The target was plasmid stabilization system protein ParE: MYRISITAQAQAEADAAYAWMYEHISPIFAEKWYQQLFENIETLTRHPNRCPIASESHKFPVEIRELLYGRSKHSKHRILFTVADDVVQILYVRHTARDEEES

The starting binder was a nanobody, numbered sequentially along its chain: QVQLQESGGGLVQAGGSLRLSCAASGSIGSIDAMGWYRQAPGKEREFVAGILDSGSRSYADSVKGRFTISRDNDTVYLQMNSLKPEDTAVYYCAALVSDPRNGGALYTYWGQGTQVTVSS

A model of the two together, with the target as the first chain:
């Protein structure tokens, strides 16, 4: 139903999280986390508006929604995206402990 | 650095129309999205309409069917028809820009705003 588009920023953040988990947790954990991240992103091809508007949505030119993904407290991430027509654009993949509210 | 310049605001009677423009200038990467927010006195800034680089569009429920967003290169437009007094606000243009020199990092730029006043 919806087409997924992933920004270079979101891809870079996913890769950085993968690299950190690979080094600091285990290669097996990192590989599974990365696979499941993209499986969760793919769920947004259906009913992406089910996800709540992110609290920082007002800081962007488009409405931003969030999908939470994670296996543990240290691997929880926010998938931040926008919906326009039949497109879901993934803008960021950010660890939940990254506090962007301090700006 | 990207600079946004809005124009086209003004005073109009209820039921009338206005066309806002926002021109982006400067030179950093590509503009992934542009959009409009508005803020009435004593209210929080609210999303109005947005457009992605792909041309895909999004609208707040309160303006659907009355407002149309469009984009030509680095200029975004907001055609506002059937205006109501509750549309009175300062309208702000915003752009989301990716910087290829910094891994495609995304930055949001804002215009100074343009006043729209709809009298009854």
């Amino acid at each position: 139903m919806y087409r997924i588009s992933i920004t270079a920023q979101a891809q870079a953040e996913a890769d950085a999280a993968y690299a950190w988990m690979y080094e600091h947790i285990s290669p097996i954990f990192a590989e599974k986390w990365y696979q499941q991240l993209f499986e969760n992103i793919e769920t947004l091809t259906r009913h992406p508006n089910r996800c709540p508007i992110a609290s920082e949505s007002h800081k962007f030119p488009v409405e931003i929604r969030e999908l939470l993904y994670g296996r543990s407290k240290h691997s929880k991430h926010r998938i931040l995206f926008t919906v326009a027509d039949d497109v879901v654009q993934i803008l960021y993949v950010r660890h939940t402990a990254r506090d962007e509210e301090e700006s | 650095q990207v600079q946004l310049q809005e124009s086209g605001g003004g005073l109009v009677q209820a039921g009338g129309s206005l066309r806002l423009s926002c021109a982006a200038s400067g030179s950093i990467g590509s503009i992934d999205a542009m959009g409009w927010y508005r803020q009435a006195p004593g209210k929080e800034r609210e999303f109005v309409a947005g457009i992605l680089d792909s041309g895909s569009r999004s609208y707040a429920d309160s303006v659907k069917g009355r407002f149309t967003i469009s984009r030509d290169n680095d200029t975004v437009y907001l055609q506002m028809n059937s205006l109501k007094p509750e549309d009175t606000a300062v309208y702000y243009c915003a752009a989301l820009v990716s910087d290829p020199r910094n891994g495609g990092a995304l930055y949001t730029y804002w215009g100074q705003g343009t006043q729209v006043t709809v009298s009854s």

All structures and binding outcomes here came from computed predictions, not measurements.

The first mutant changed the binder's alanine 33 to leucine, leucine 52 to valine, leucine 96 to valine and leucine 106 to isoleucine. Predicted binding was far lower than for the starting design, which remained the running best. The original leucines had covered considerable surface: Leu52 in CDR2 lay against target Thr82, Ala84 and Gln89, while in CDR3 Leu96 met target Phe60, Pro61 and Leu91, and Leu106 met target Gln9, Leu91 and Tyr92. Side chains that branch nearer the backbone may have fitted less well, but the mutant could not be placed reliably.

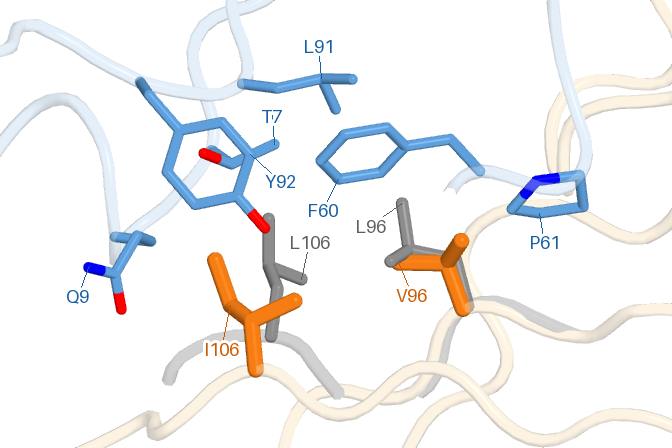
Leucine 106 to isoleucine and leucine 96 to valine, overlaid on the earlier pose near target Phe60, Pro61, Leu91 and Tyr92, with old side chains gray, new ones orange and target residues blue. Throughout, dashed lines are the polar contacts of just the one model drawn; the text goes by what most predictions agree on, which may be fewer bonds.

For alanine 33 to phenylalanine with threonine 108 to tyrosine, the predicted binding outlook was strongly negative. Ala33 in CDR1 had only grazed target Pro61 and Val62, and Thr108 in CDR3 had hydrogen bonded to the backbone of target Lys59. Aromatic rings need much more room, so crowding was plausible, though no trustworthy complex emerged to show it.

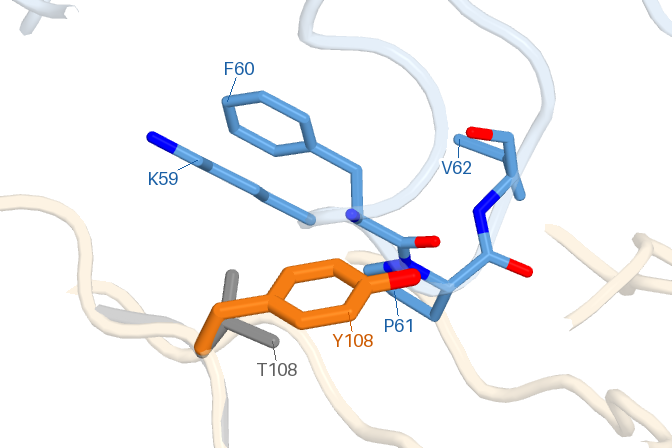
Threonine 108 to tyrosine, overlaid on the earlier pose near target Lys59, Phe60 and Pro61.

Changing aspartate 32 to tyrosine and glycine 35 to phenylalanine yielded a binder predicted to grip the target far less firmly. These CDR1 residues had sat at the fringe of contact, Asp32 near target Thr7 and Gln89, and Gly35 near target Pro61. The mutant's placement was uncertain, but a light contact need not mean there is space for a ring.

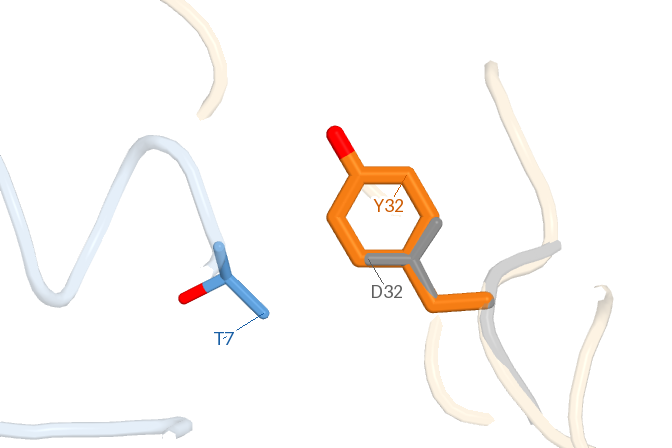
Aspartate 32 to tyrosine, overlaid on the earlier pose near target Thr7.

With aspartate 32 to glycine, serine 54 to glycine, serine 56 to asparagine and serine 58 to phenylalanine, the modelled association deteriorated sharply. In CDR2, Ser56 had rested on target Ala84, Asp85 and Val87, and Ser58 on Ala84, while Ser54 had no lasting contact. Larger side chains might have pushed the loop away, and new glycines might have loosened the binder. No dependable model was available to separate these possibilities.

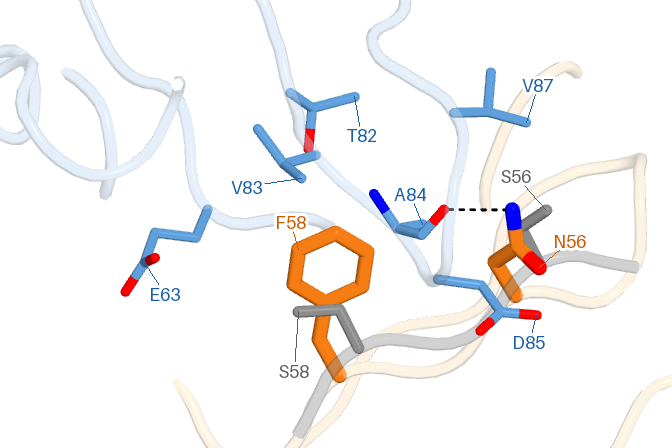
Serine 56 to asparagine and serine 58 to phenylalanine, near target Ala84, Asp85 and Val87.

For glycine 104 to phenylalanine, predicted binding was lower. The CDR3 glycine had brushed target Gln9, and the new ring settled against Ala8 in the same target helix. That added contact did not explain the loss. Glycine can adopt backbone angles that other residues resist, and the loop may have needed that freedom.

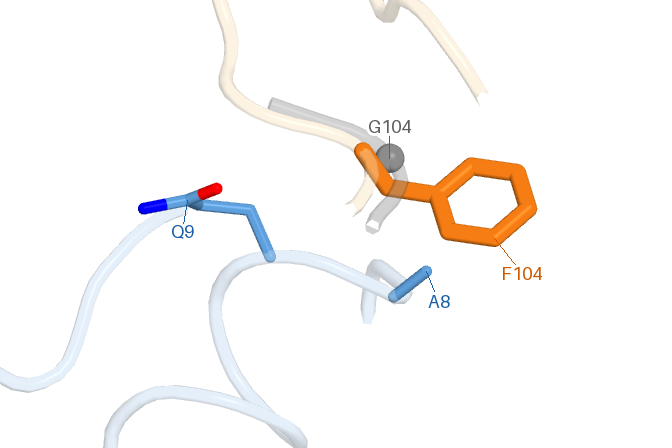
Glycine 104 to phenylalanine, near target Ala8 and Gln9.

The computed outlook for leucine 52 to tyrosine was strongly negative. This mutation alone left the binder without a reliable placement. Leu52 had fitted against Thr82, Ala84 and Gln89 on the target's strands, and a longer, rigid ring with a polar tip probably suited that space poorly.

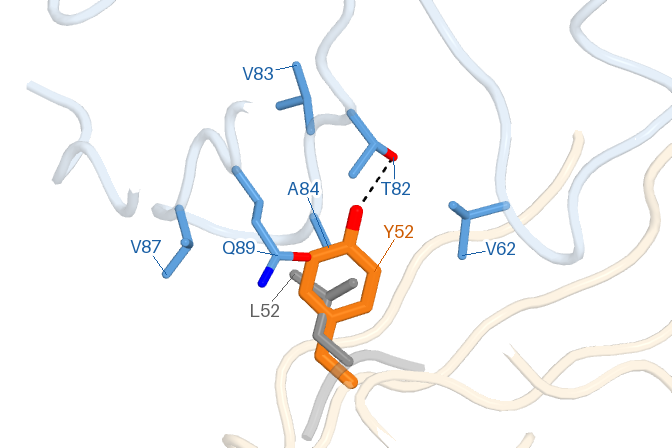
Leucine 52 to tyrosine, near target Thr82, Ala84 and Gln89.

Changing serine 30 to arginine and serine 54 to valine gave a binder expected to grip more firmly, and it became the running best. Neither position, in CDR1 and CDR2 respectively, kept a consistent contact with the target before or after. The contacts therefore offered no explanation, and neither mutation could be credited alone.

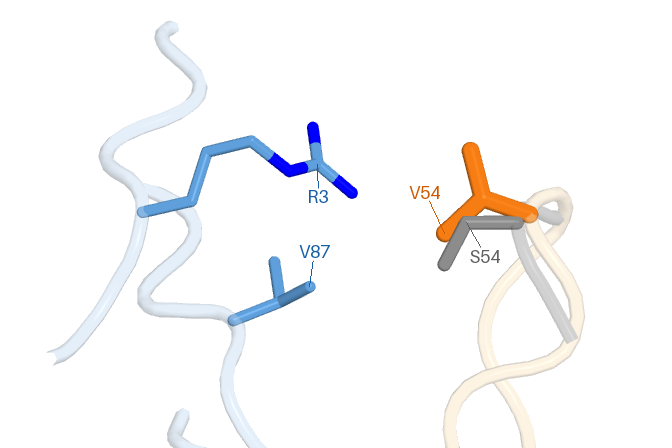
Serine 54 to valine, with target Arg3 and Val87.

With leucine 52 to serine, serine 56 to proline, arginine 57 to asparagine and leucine 96 to alanine, the predicted association deteriorated greatly, and no credible complex formed. The binder's Arg57 had hydrogen bonded through its backbone to target Asp85, an arrangement that a neighboring proline could distort. Shortening both leucines also removed nonpolar bulk that had covered target Ala84, Phe60, Pro61 and Leu91.

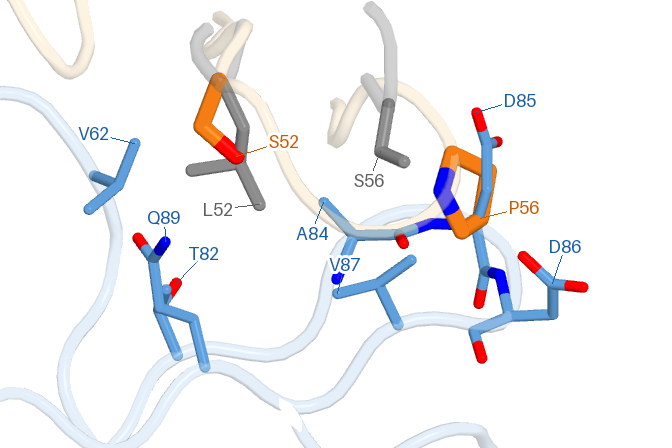
Serine 56 to proline and leucine 52 to serine, overlaid on the earlier pose near target Ala84, Asp85 and Val87.

For serine 56 to tyrosine with glycine 103 to arginine, computed binding was far lower. The binder's Tyr56 kept the serine's contacts with target Ala84, Asp85 and Val87 and added a hydrogen bond to target Arg3, while Arg103 in CDR3 merely skimmed target Gln9. Elsewhere, the binder's Leu96 lost contact with target Leu91. The new bond may have come at the cost of a poorer fit in the nonpolar center.

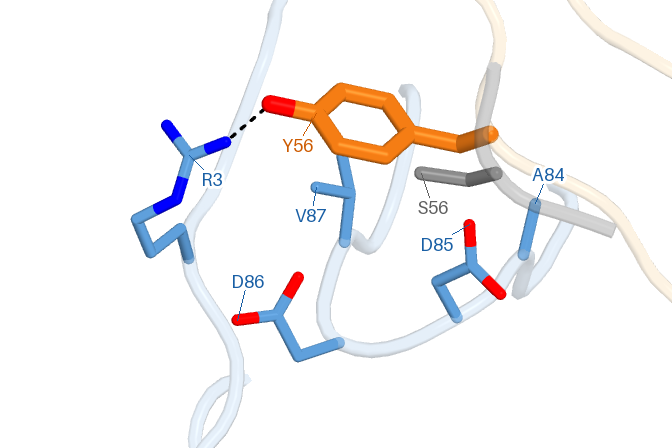
Serine 56 to tyrosine, near target Arg3, Ala84, Asp85 and Val87.

Serine 56 to methionine with threonine 108 to methionine had a strongly negative predicted outlook. Long, nonpolar chains replaced the compact serine beside target Asp85 and the threonine that had bonded to the backbone of target Lys59. Either might have been too bulky, but the structure was too uncertain to tell.

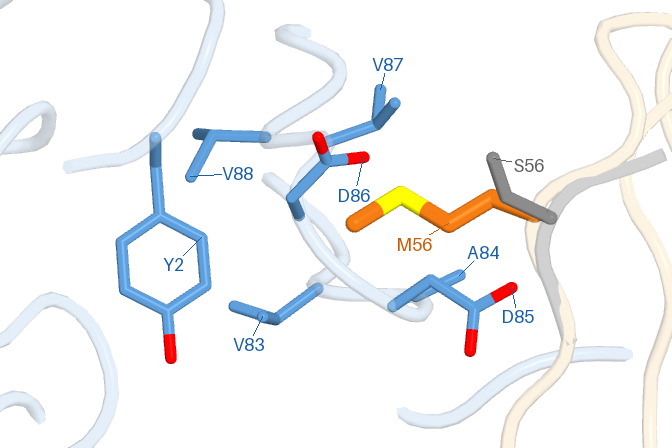
Serine 56 to methionine, overlaid on the earlier pose near target Ala84, Asp85 and Val87.

Changing aspartate 32 to tryptophan, serine 56 to tryptophan, arginine 57 to proline and threonine 108 to serine yielded a binder modelled to grip far less firmly, with no well-defined position on the target. Proline lacks a backbone amide hydrogen, so at position 57 it could have disrupted the bonding to target Asp85. The tryptophans were also far larger than the residues they replaced.

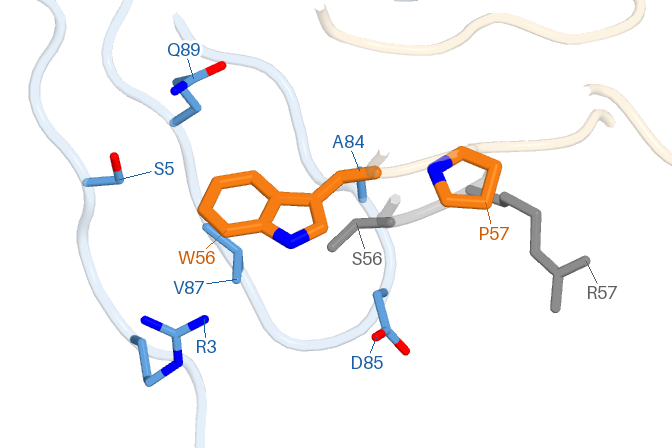
Serine 56 to tryptophan and arginine 57 to proline, near target Ala84, Asp85 and Val87.

With alanine 105 to proline, the modelled association deteriorated. Both residues made only glancing contact with target Gln9, so the contacts did not account for the decline. Proline restricts the backbone and may have strained CDR3 just before the well-packed Leu106.

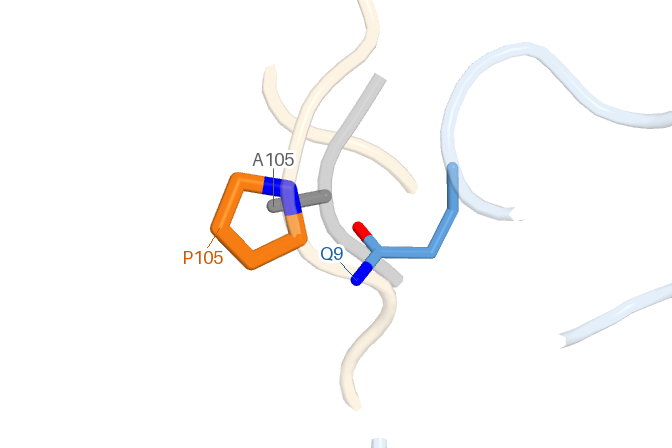
Alanine 105 to proline, near target Gln9.

For arginine 57 to methionine with leucine 106 to phenylalanine, predicted binding was about steady, and the running best was kept. The binder's Met57 preserved the hydrogen bonds to target Asp85, as expected for bonds made by the backbone. Its Phe106 retained target Gln9, Leu91 and Tyr92 and also reached Thr7, but its Leu96 slipped off target Leu91. The gain and loss may have offset each other.

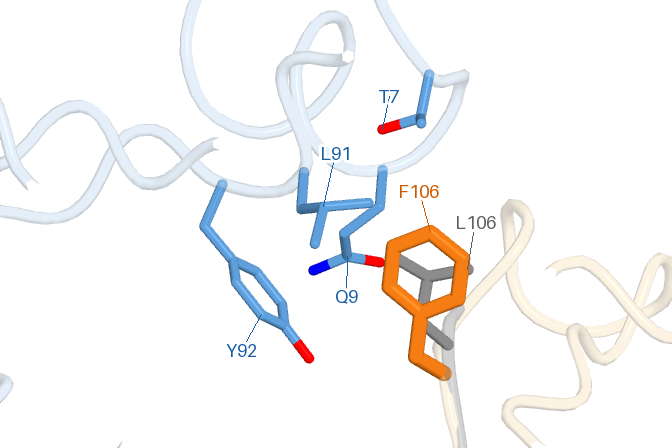
Leucine 106 to phenylalanine, near target Thr7, Gln9, Leu91 and Tyr92.

The predicted outlook for alanine 33 to glutamine was positive, and this mutant became the running best. Where alanine had scarcely reached target Pro61 and Val62, glutamine packed against both. Its amide could also donate and accept hydrogen bonds, and the residue bonded to the backbone of target Val62 and to target Thr82 and Gln89. It seemed to fill a gap while satisfying the polar groups around it, which the leucine and phenylalanine side chains tried earlier could not have done.

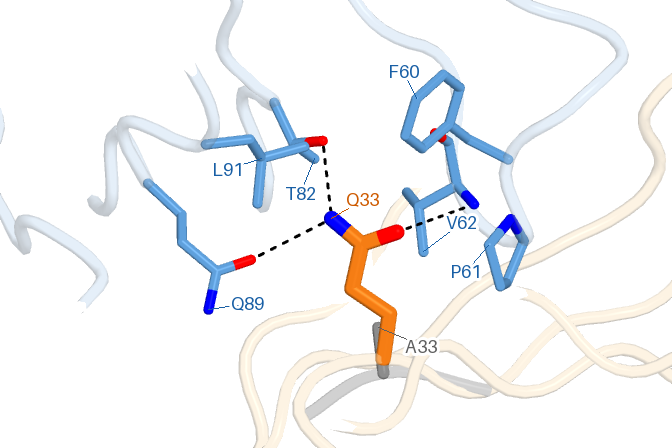
Alanine 33 to glutamine, near target Pro61, Val62, Thr82 and Gln89.

Changing aspartate 32 to leucine, aspartate 53 to glutamate, glycine 103 to asparagine and threonine 108 to valine gave a binder predicted to grip more firmly, and all four mutations were carried forward. The clearest difference was at binder position 108, where valine gave up the hydrogen bond to target Lys59 and packed against target Phe60 and Pro61. Valine resembles threonine in shape but is nonpolar, which plausibly suited those rings. The binder's Leu32 and Asn103 stayed peripheral, and Glu53 in CDR2 made no steady contact, but valine's own contribution was not isolated.

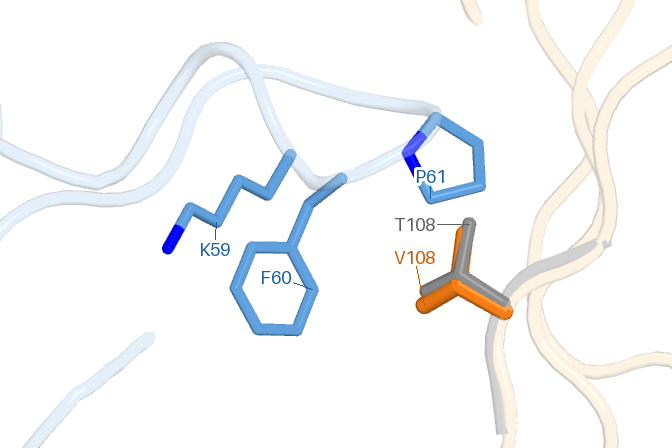
Threonine 108 to valine, near target Lys59, Phe60 and Pro61.

With glutamine 33 to alanine and valine 108 to threonine, the computed association deteriorated. Alanine lost the glutamine's hydrogen bonds and close packing. Threonine regained the bond to target Lys59 and touched target Ser103, but no longer covered Phe60 and Pro61, and the binder's Leu52 drew away from target Gln89. The result agreed with the earlier gain from glutamine, though it could not establish valine's share.

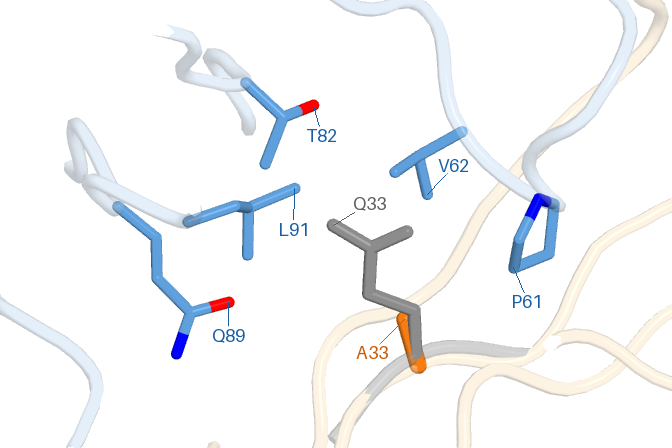
Glutamine 33 to alanine, near target Pro61, Val62, Thr82 and Gln89.

For glutamine 33 to alanine, serine 58 to asparagine, asparagine 103 to glycine and alanine 105 to proline, predicted binding was far lower. The bonds from binder position 33 vanished again. Asn58 rested on target Ala84 as serine had, and Gly103 and Pro105 only brushed the target helix. Alanine at 33 and proline at 105 had each been disfavored in single-mutation comparisons, so their costs may have added up.

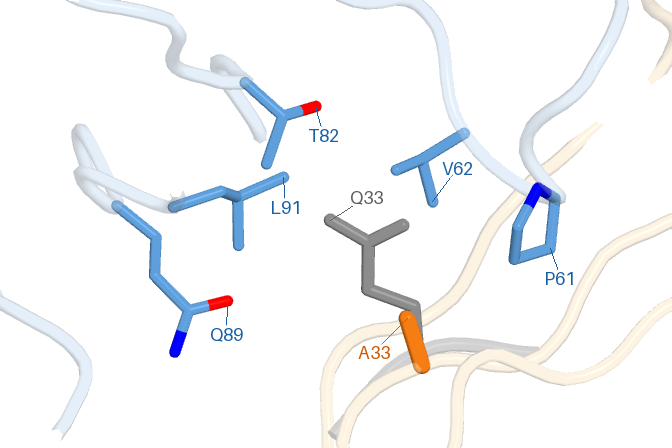
Glutamine 33 to alanine, with target Pro61, Val62, Thr82 and Gln89.

Glycine 50 to threonine with leucine 96 to aspartate had a strongly negative computed outlook, and the complex could not be modelled with confidence. Burying a charge where Leu96 had met target Phe60, Pro61 and Leu91 would mean stripping away its water with little in return. Threonine also added bulk in CDR2, where Gly50 had just grazed target Val62.

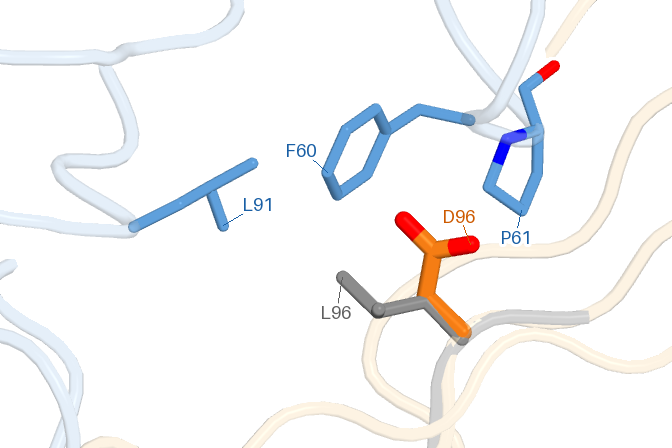
Leucine 96 to aspartate, overlaid on the earlier pose near target Phe60, Pro61 and Leu91.

Changing glutamine 33 to alanine, valine 54 to serine, serine 58 to asparagine and valine 108 to threonine yielded a binder expected to grip far less firmly. The Gln33 bonds and Val108 packing were gone, although Thr108 bonded to target Lys59 and Asn58 still met target Ala84. Position 54 lost a faint contact with target Arg3 and Val87, and the binder's Leu52 came off Val87. The drop exceeded that from reverting 33 and 108 alone, suggesting that one or both CDR2 mutations added to it.

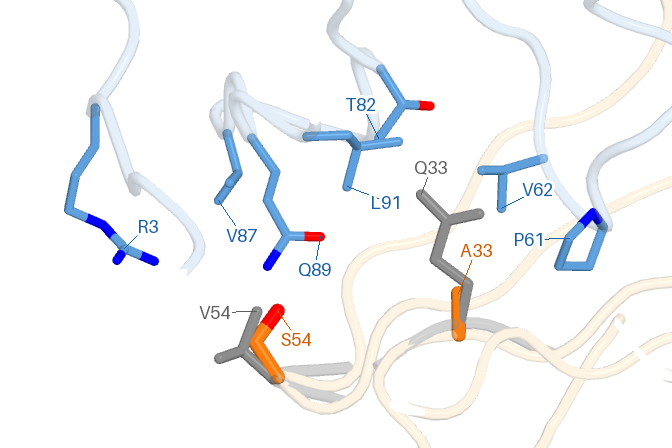
Glutamine 33 to alanine and valine 54 to serine, near target Arg3, Val62, Thr82, Val87 and Gln89.

The best design overall carried Arg30, Leu32, Gln33, Glu53, Val54, Asn103 and Val108. Its interface was modelled with confidence, and it was predicted to bind far better than the starting nanobody.

Final sequence: QVQLQESGGGLVQAGGSLRLSCAASGSIGRILQMGWYRQAPGKEREFVAGILEVGSRSYADSVKGRFTISRDNDTVYLQMNSLKPEDTAVYYCAALVSDPRNNGALYVYWGQGTQVTVSS

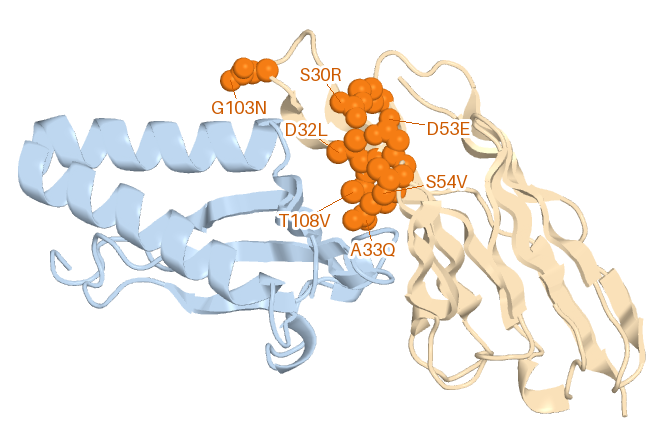
The final complex, with the target pale blue, the binder pale orange and side chains that differ from the start as orange spheres.

The predictions favored nonpolar cover for target Phe60, Pro61, Leu91 and Tyr92, supplied by the binder's Ala94, Leu96, Leu106 and Val108. Beside that patch they favored glutamine at binder position 33, reaching the polar groups of target Val62, Thr82 and Gln89. This was the only gain traced to a single mutation. Along the target's strands, they favored leucine at binder position 52, small serines at 56 and 58, and a backbone at 57 able to bond with target Asp85.

The binder's framework, never mutated, also carried the interface. Tyr37 bonded to the backbone of target Ser57 and Phe60, and Arg45 to that of target His58, while Phe47 lay on target Val62 and Glu63, and Trp110 on target Lys59.

The predictions disfavored tyrosine at binder position 52, phenylalanine at 104, proline at 105 and a return to alanine at 33. Larger residues at 56, smaller or charged ones at 96 and proline within CDR2 also looked best avoided, though these appeared only alongside other mutations.